The target is subunit IIB of a PTS sugar transporter from Dielma fastidiosa. The site is a mostly helical surface, with a short stretch of strand, where hydrophobic side chains lie among polar and charged ones.

Target sequence: MNILLCCSGGFSTSLVVSKMKEAAKQKGVDCRIWAVGEKDIDENLPKADIVMLAPQIAYRAGDFELRCRQADKKFVMIGQLDYGRCNGENILTQALEALS

Starting antibody Fv: VH: QVQLTESGPGLVAPSQSLSITCTVSGFSLTYAQIHWVRQPPGKGLEWLVVILGSGSPDYNSALKSRLSISKDNSKSQVFLKMNSLQTDDTAMYYCARGQVFEYWGQGTTLTVSS VL: DIELTQSPATLSVTPGDSVSLSCRASQSVFSVLHWYQQKSHESPRLLIKYAMFPESGIPSRFSGSGSGTDFTLSINSVETEDFGMYFCQQSLFDEYTFGGGTKLEIK

Folding the sequences together gives this model.
């Protein structure tokens, strides 16, 4: 399964992805996890099974949900607390629930 | 098919504790997030708590000191406990699944009365 | 905490009327707002997610609009099965909150 984070960039995004990969290893889940900025969503959307939107760009939630629906992809909004704490396990679990 | 069913004691005296169970079927709790939401008679909905598939909880801050949530994935059960019950805790208690509450149980009524 | 204020509290209509229900947030929730229907003696049901996207199986007469702080649920040509309570809910912030609800009742 392919999990795409969409973010504004910055230091916490790479840590969030790293924490999600750690959680996936611990759970024995085979998945690919990467992050792009909002400018790169179109090139990456075909490769993804799910898009997870960072709270810093929550103003894009309506647009990205529509794009995901039109492309038959899943969409999840990452909560501010999980993102701010870099709680990769919670964020990964949200993706897995949406894909299940 | 996805199904959630709440069960609880129905009637409890003030200052006692509530223990209610959400039993699920048609999906695994391993990845699912389960919320508890209550509704006092004739009133609106109040979110109480979520337990994530990981087992991590997040609580309504106004009620956090009185709430605890846990689960047993092998039994497909989620457990809500609430301490120091008051009469204004009288409500229908629902469990719901998903980030946007796609699935709801039928609810279980709790009455807190002398 | 984010407060959601729904208006009107009660809306009395005849089947066939078209109506709009309002939800206002105390600060921006962008489009991370959802609508639920609750019929008498039933559990809530998800109608609209992310302000404007119907859940699977929801009749086309239901639509949502808005962003930021002001949101609307519209029902074109109300049917008898539509009477009940309607709640908005935000999930952007840590503590999910619901509006106080709007009762849609037969005139």
């Amino acid at each position: 399964m392919n999990i795409l984070l969409c973010c504004s960039g910055g230091f916490s995004t790479s840590l969030v992805v790293s924490k999600m990969k750690e959680a996936a290893k611990q759970k024995g889940v085979d998945c690919r996890i990467w992050a792009v900025g909002e400018k790169d969503i179109d090139e990456n959307l075909p490769k993804a099974d799910i898009v997870m939107l960072a709270p810093q760009i929550a103003y894009r939630a309506g647009d990205f949900e529509l794009r995901c629906r039109q492309a038959d992809k899943k969409f999840v909004m990452i909560g501010q607390l999980d993102y701010g704490r870099c709680n990769g396990e919670n964020i990964l679990t949200q993706a897995l629930e949406a894909l299940s | 098919q996805v199904q959630l069913t709440e069960s609880g004691p129905g009637l409890v005296a003030p200052s006692q504790s509530l223990s209610i169970t959400c039993t699920v079927s048609g999906f695994s709790l391993t990845y699912a997030q389960i919320h508890w939401v209550r509704q006092p008679p004739g009133k609106g909905l109040e979110w109480l708590v979520v337990i994530l598939g990981s087992g991590s909880p997040d609580y309504n801050s106004a009620l956090k000191s009185r709430l605890s949530i846990s689960k047993d994935n092998s039994k497909s059960q989620v457990f809500l406990k609430m301490n120091s019950l008051q009469t204004d805790d009288t409500a229908m208690y629902y469990c719901a699944r998903g980030q946007v509450f796609e699935y709801w149980g039928q609810g279980t009524t709790l009455t807190v009365s002398s | 905490d984010i407060e959601l204020t729904q208006s009107p509290a009660t809306l009395s209509v005849t089947p066939g009327d078209s109506v709009s229900l309002s939800c206002r947030a105390s600060q921006s929730v962008f489009s991370v707002l959802h609508w639920y229907q609750q019929k008498s003696h039933e559990s809530p049901r998800l109608l609209i997610k992310y302000a404007m996207f119907p859940e699977s199986g929801i009749p086309s007469r239901f639509s949502g609009s808005g962003s930021g702080t002001d949101f609307t649920l519209s029902i074109n040509s109300v049917e008898t099965e539509d009477f009940g309570m309607y709640f908005c809910q935000q999930s952007l912030f840590d503590e999910y909150t619901f509006g106080g609800g709007t009762k849609l009742e037969i005139k």

All structures and binding effects described here are computed, and none has been measured in the laboratory. Numbering is sequential along each chain. Binder residues are marked heavy or light, and unmarked residues belong to the target. Each mutant is built on and compared with the working design, the best so far.

## Mutant 1

Bearing heavy p.Tyr31Ile, the binder is predicted to bind less strongly. The CDR-H1 tyrosine rests against Leu96 and Glu97, whereas the isoleucine cannot be placed reliably. A side chain that branches next to the backbone may fit this helical patch poorly.

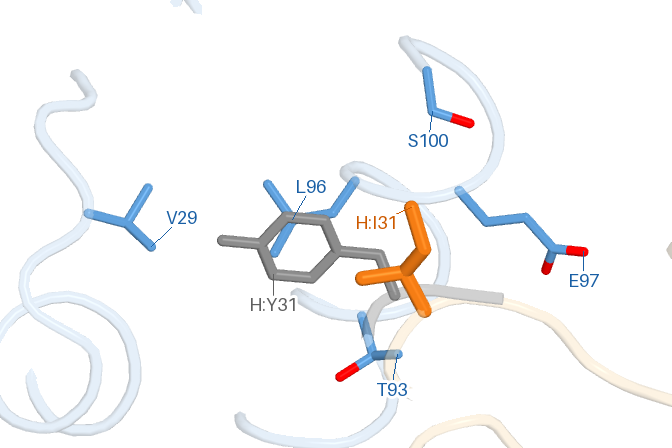
Heavy p.Tyr31Ile, with the old side chain gray, the new one orange and target residues, including Leu96 and Glu97, blue. Each close-up shows one of several predicted models, with close polar atoms joined by dashes; the description keeps to bonds found in a majority of the models.

## Mutant 2

For heavy p.Gly53Pro/heavy p.Gly98Tyr/light p.Pro54Ser, predicted binding worsens. The original residues only graze Thr93, Glu97 and Arg69, respectively, and the mutant has no dependable pose. Replacing the glycines may crowd or strain their loops, but no single replacement can be blamed.

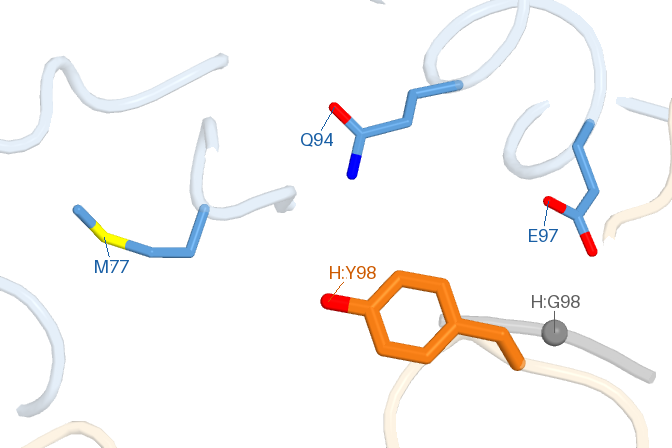
Heavy p.Gly98Tyr with target Met77, Gln94 and Glu97.

## Mutant 3

With heavy p.Asp58Asn, the binder is expected to bind far more avidly. The CDR-H2 aspartate hardly reaches Leu81, and the asparagine has no stable target contact, although light Asp94 gains a hydrogen bond to the Gln80 backbone. Removing a negative charge may help indirectly, but the contacts do not explain so large a gain. This mutant becomes the working design.

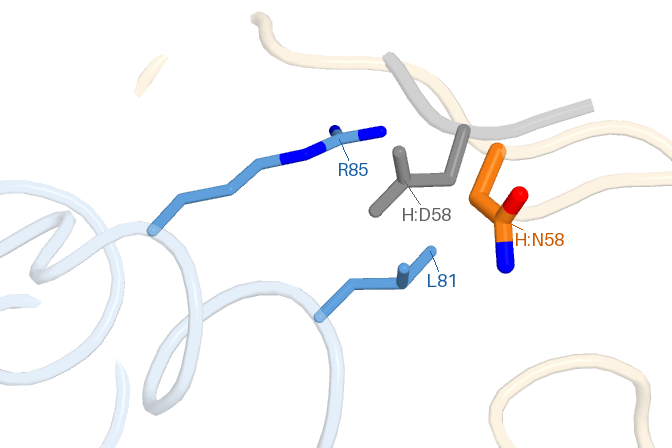
Heavy p.Asp58Asn with target Leu81 and Arg85.

## Mutant 4

Modeling suggests that, upon light p.Ser31Ala, the binder loses affinity. The CDR-L1 serine brushes Gly62, and the alanine brushes both Ala58 and Gly62. Light Asp94 loses its bond to the Gln80 backbone, which may outweigh the relief of a like-charge approach between light Lys49 and Arg69.

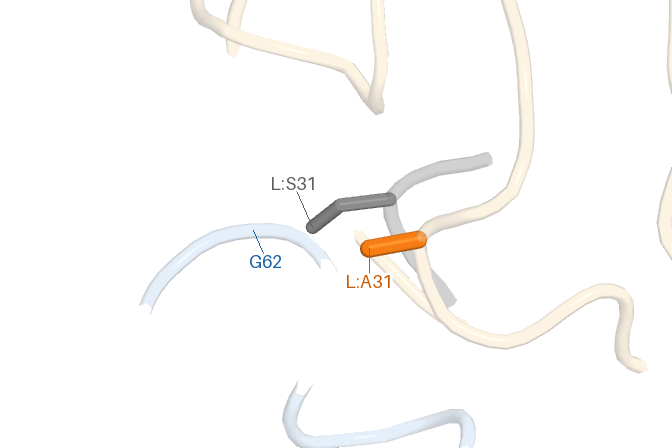
Light p.Ser31Ala with target Gly62.

## Mutant 5

Computed for light p.Val32Trp: much weaker binding. The small CDR-L1 valine sits against Met77 on the strand, and no reliable pose emerges with tryptophan. The indole ring is probably too large for the space.

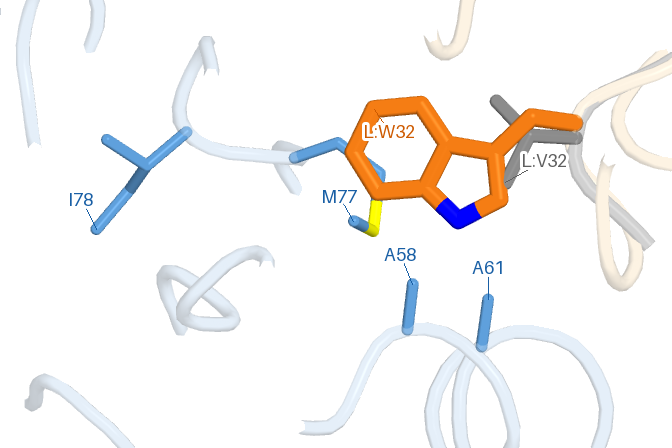
Light p.Val32Trp, laid onto the earlier design's pose, with target Ala58, Ala61 and Met77.

## Mutant 6

If the binder takes on heavy p.Ser54Thr/light p.Pro54Asp, its engagement with the target is predicted to be enhanced. In CDR-H2, threonine keeps the serine's hydrogen bond to Asn90 and, with one more methyl group, extends its packing from Glu89 to Asn90 and Thr93. In CDR-L2, a marginal proline contact with Arg69 gives way to a hydrogen bond from the aspartate's backbone. Either replacement could supply the gain, which comes despite the loss of a salt bridge between heavy Arg97 and target Glu97. Both are carried forward.

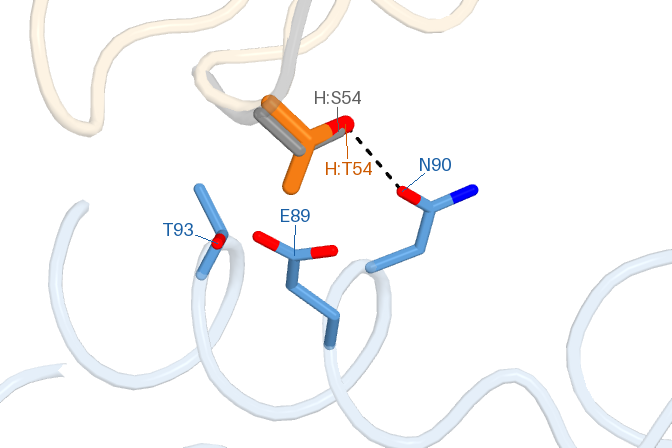
Heavy p.Ser54Thr with target Glu89, Asn90 and Thr93.

## Mutant 7

Bearing heavy p.Leu52His/light p.Phe30Val, the binder is predicted to bind less strongly. Histidine lies against Asn90 as leucine does, but valine reaches only Tyr59, where phenylalanine also covers Ala58. Heavy Ser56 loses a hydrogen bond to Asn90, and light Phe53 loses its packing against Glu65 and Arg69. These losses appear to outweigh the gains, which include salt bridges from heavy Arg97 to Glu97 and light Lys49 to Glu65.

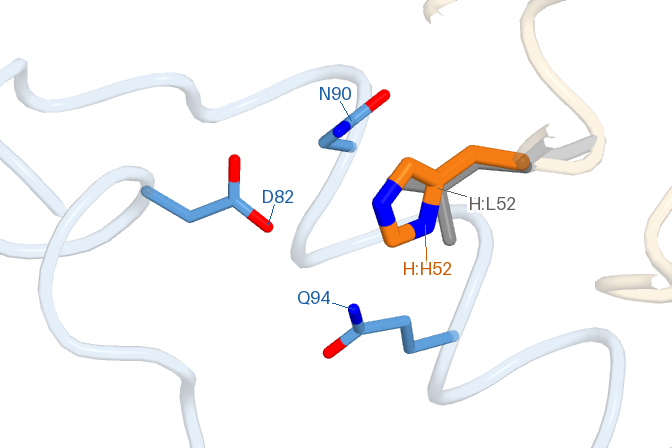
Heavy p.Leu52His with target Asp82, Asn90 and Gln94.

## Mutant 8

For heavy p.Tyr31Glu, predicted binding worsens sharply. In the working design the tyrosine covers Thr93, Leu96 and Glu97, while the glutamate has no well-defined placement. The likely penalty is twofold: nonpolar surface is removed, and a negative charge is introduced near Glu97.

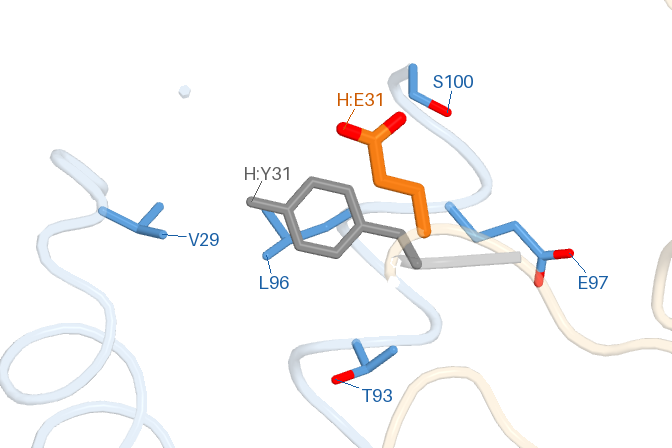
Heavy p.Tyr31Glu, laid onto the earlier design's pose, with target Thr93, Leu96 and Glu97.

## Mutant 9

With heavy p.Leu52Gln/light p.Ser31Ala/light p.Met52Leu, the binder is expected to bind more avidly. Heavy Gln52 trades the leucine's packing against Asn90 for a hydrogen bond to Gln94, while heavy Ser56 loses its bond to Asn90. Light position 31 still only grazes Gly62, and light position 52 has no lasting contact before or after. The new amide is a plausible source of the gain, since the alanine alone is unfavorable in mutant 4, but its effect is not isolated. All three replacements enter the working design.

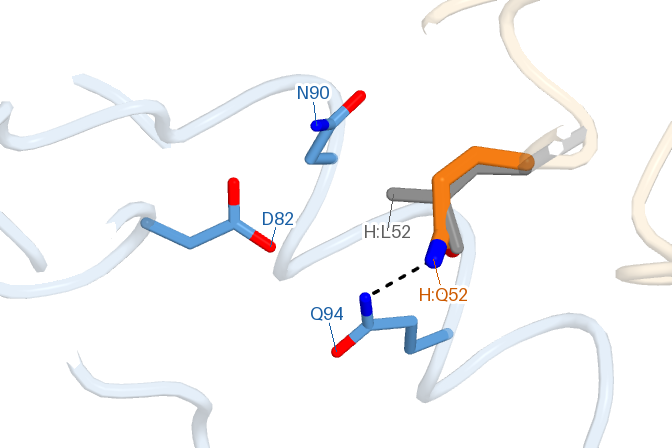
Heavy p.Leu52Gln with target Asp82, Asn90 and Gln94.

## Mutant 10

Modeling suggests that, upon heavy p.Gln33Leu/light p.Asp94Arg, the binder loses a great deal of affinity. Heavy Gln33 holds Glu97 through packing and through side-chain and backbone hydrogen bonds, of which leucine keeps only the backbone bond. Light Arg94 still rests on Leu81, but gives up the aspartate's bond to that residue's backbone and brings positive charge near Arg85. Heavy Gln99 also loses its bond to the Met77 backbone. Both replacements plausibly do harm, and new contacts elsewhere do not compensate.

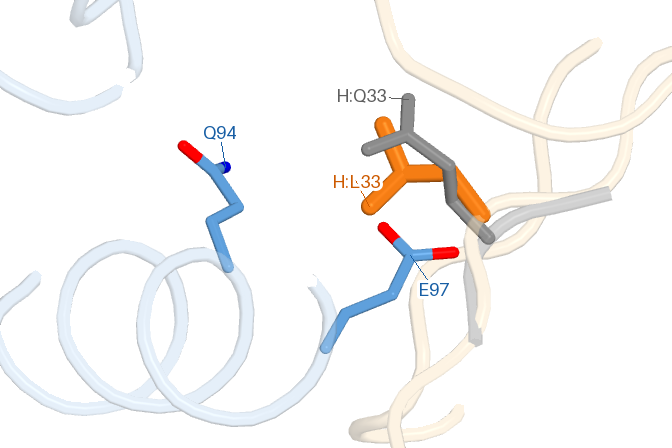
Heavy p.Gln33Leu with target Gln94 and Glu97.

## Mutant 11

Computed for heavy p.Gln99Tyr/light p.Val32Leu/light p.Phe53Asn: much weaker binding. The CDR-H3 glutamine lies against Met77 and bonds to its backbone, whereas tyrosine leans on Gln94 instead. Heavy Gln52 loses its bond to Gln94, and heavy Gln33 its side-chain hold on Glu97. Light Leu32 gains packing against Ala58 and Met77, and light Asn53 exchanges the ring's contacts with Leu66 and Arg69 for hydrogen bonds to Glu65 and the Gly62 backbone. The broken heavy-chain hydrogen bonds may be the dominant cost.

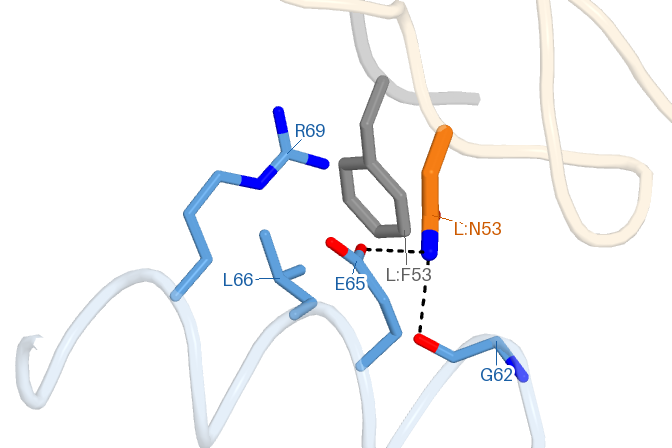
Light p.Phe53Asn with target Gly62, Glu65, Leu66 and Arg69.

## Mutant 12

If the binder takes on light p.Tyr50Met/light p.Asp94Ser, its engagement is predicted to be roughly preserved. The tyrosine spans Glu65, Phe75 and Met77, while methionine meets Ala61 and Glu65. Serine stays against Leu81 without the aspartate's hydrogen bond. A new salt bridge from light Glu55 to Arg69 may offset these losses. Neither replacement is kept.

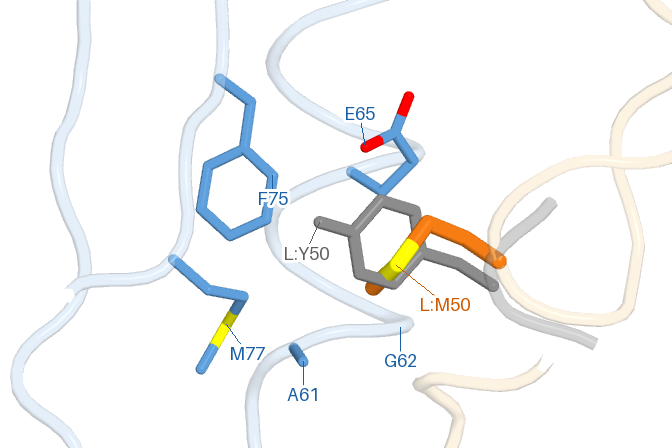
Light p.Tyr50Met with target Ala61, Glu65, Phe75 and Met77.

## Mutant 13

Bearing heavy p.Tyr31Arg/light p.Lys49Met/light p.Tyr50Phe, the binder is predicted to bind less strongly. The light-chain replacements look benign: the framework methionine removes a positive charge near Arg69, and phenylalanine retains the packing against Glu65, Phe75 and Met77. Heavy Arg31, however, keeps only Leu96 and gives up Thr93 and Glu97. That reduced coverage is the likeliest cause, although the arginine is not tested alone.

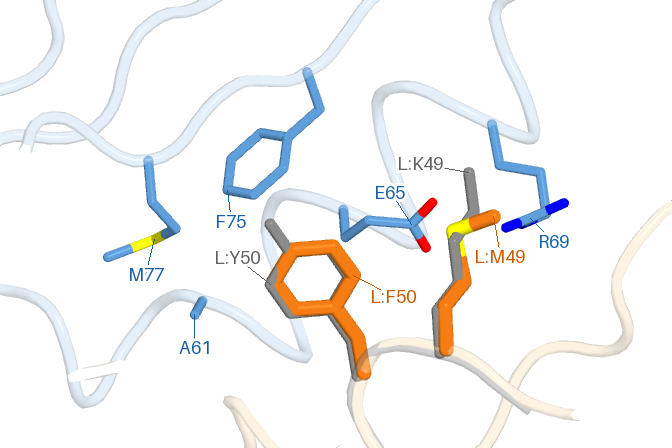
Light p.Lys49Met/light p.Tyr50Phe with target Glu65, Arg69, Phe75 and Met77.

## Mutant 14

For light p.Phe53Val, predicted binding holds about level. Valine keeps the contact with Gly62 and adds Glu65, but misses Leu66 and Arg69. New packing of light Ala31 against Tyr59, light Val32 against Met77 and light Lys49 against Glu65 may compensate. The ring thus appears dispensable, though the working design keeps it.

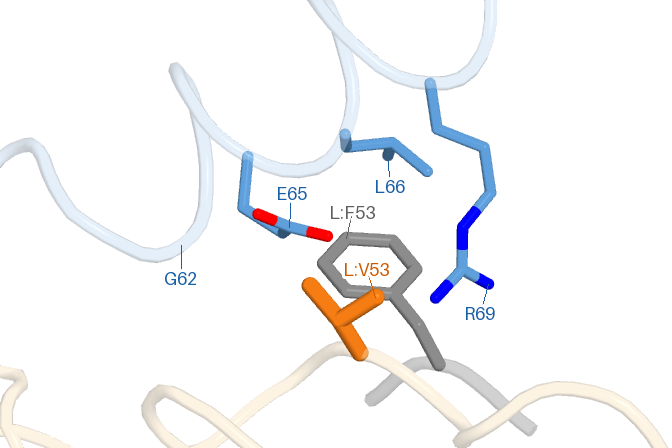
Light p.Phe53Val with target Gly62, Glu65, Leu66 and Arg69.

## Mutant 15

With heavy p.Gln99Tyr/light p.Phe53Ser, the binder is expected to bind far less avidly. The tyrosine touches Met77 without bonding to its backbone, and serine replaces the phenylalanine's packing with hydrogen bonds to Glu65 and Arg69. Heavy Gln52 again loses its bond to Gln94, and heavy Gln33 its packing against Glu97. The resemblance to mutant 11 casts suspicion on the tyrosine, but both mutants also make light position 53 polar, so the causes cannot be separated.

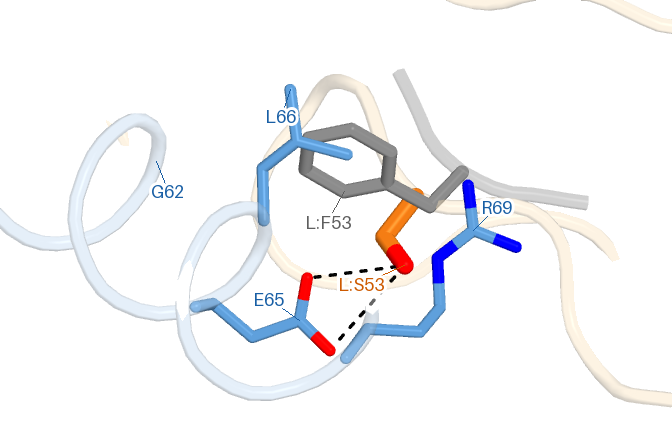
Light p.Phe53Ser with target Gly62, Glu65, Leu66 and Arg69.

## Mutant 16

Modeling suggests that, upon heavy p.Ala32Asp/heavy p.Gln33Asn, affinity falls steeply. The alanine lies just within reach of Glu97 and the glutamine bonds to it, but neither new residue can be positioned with confidence. Aspartate may repel Glu97, and asparagine may be too short to preserve the side-chain hydrogen bond.

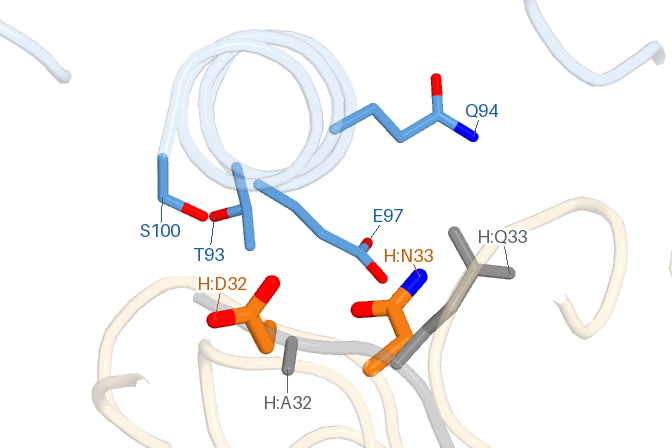
Heavy p.Ala32Asp/heavy p.Gln33Asn with target Thr93, Gln94 and Glu97.

## Mutant 17

Computed for heavy p.Tyr31Leu/light p.Phe53Val: essentially unaltered binding. Leucine keeps the tyrosine's contacts with Leu96 and Glu97, though not Thr93, and valine meets Glu65 and Leu66 while giving up Gly62 and Arg69. Packing against Glu97 also shifts from heavy Gln33 to heavy Ala32. Since the valine alone is about neutral, leucine seems an adequate substitute at heavy position 31. Its contrast with isoleucine, tested in an earlier design, suggests that shape matters more than aromaticity. The working design is unchanged.

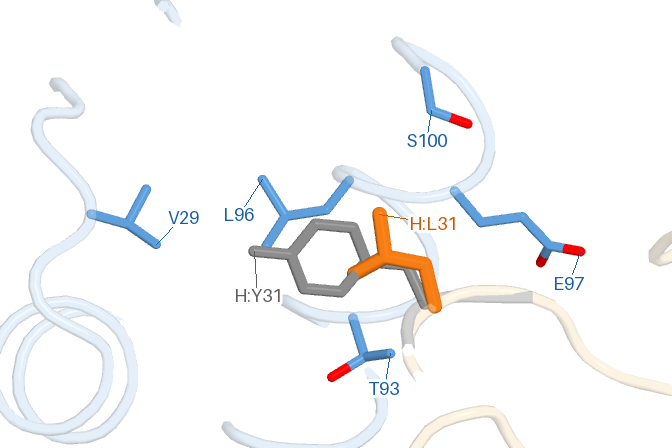
Heavy p.Tyr31Leu with target Thr93, Leu96 and Glu97.

## The final design and what the predictions favor

The best design overall is mutant 9: VH: QVQLTESGPGLVAPSQSLSITCTVSGFSLTYAQIHWVRQPPGKGLEWLVVIQGTGSPNYNSALKSRLSISKDNSKSQVFLKMNSLQTDDTAMYYCARGQVFEYWGQGTTLTVSS VL: DIELTQSPATLSVTPGDSVSLSCRASQSVFAVLHWYQQKSHESPRLLIKYALFDESGIPSRFSGSGSGTDFTLSINSVETEDFGMYFCQQSLFDEYTFGGGTKLEIK

It carries heavy p.Leu52Gln/p.Ser54Thr/p.Asp58Asn and light p.Ser31Ala/p.Met52Leu/p.Pro54Asp. It is predicted to bind far better than the starting design, and its interface is modeled with confidence.

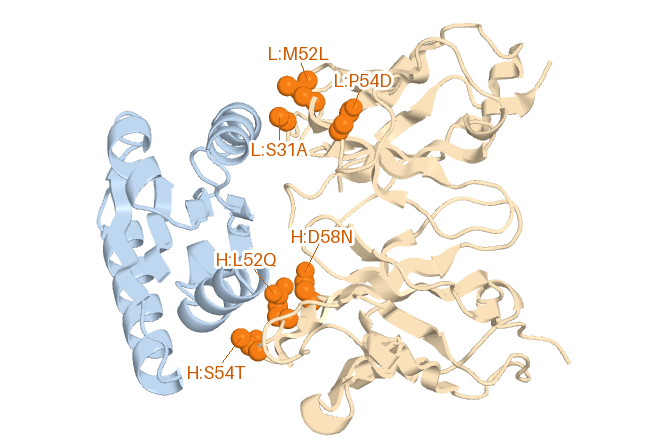
The final complex, with the target pale blue, the binder pale orange and side chains that differ from the start as orange spheres.

On the heavy chain, the predictions favor neutral hydrogen-bonding side chains: Gln33 for target Glu97, Gln52 for target Gln94, Thr54 for target Asn90 and Gln99 for the target's Met77 backbone. Heavy position 31 suits tyrosine or leucine lying across Leu96 and Glu97. Asparagine in place of aspartate at heavy position 58 is the only gain traced to a single replacement, although it makes no stable contact.

On the light chain, the predictions favor mostly nonpolar packing, with light Phe30 against Ala58 and Tyr59, light Tyr50 against Glu65, Phe75 and Met77, and phenylalanine or valine at light position 53. Light Asp94 bonds to the Leu81 backbone, although serine there is tolerated together with light Met50.

The predictions disfavor isoleucine or glutamate at heavy position 31 and tryptophan at light position 32. Combined replacements also argue, less directly, against aspartate at heavy position 32, arginine at heavy position 31 or light position 94, and the loss of heavy Gln33 or heavy Gln99. The salt bridge from heavy Arg97 to target Glu97 returns in several mutants that bring no improvement, so the predictions favor preserving the neutral hydrogen bonds and close packing over regaining that charge pair.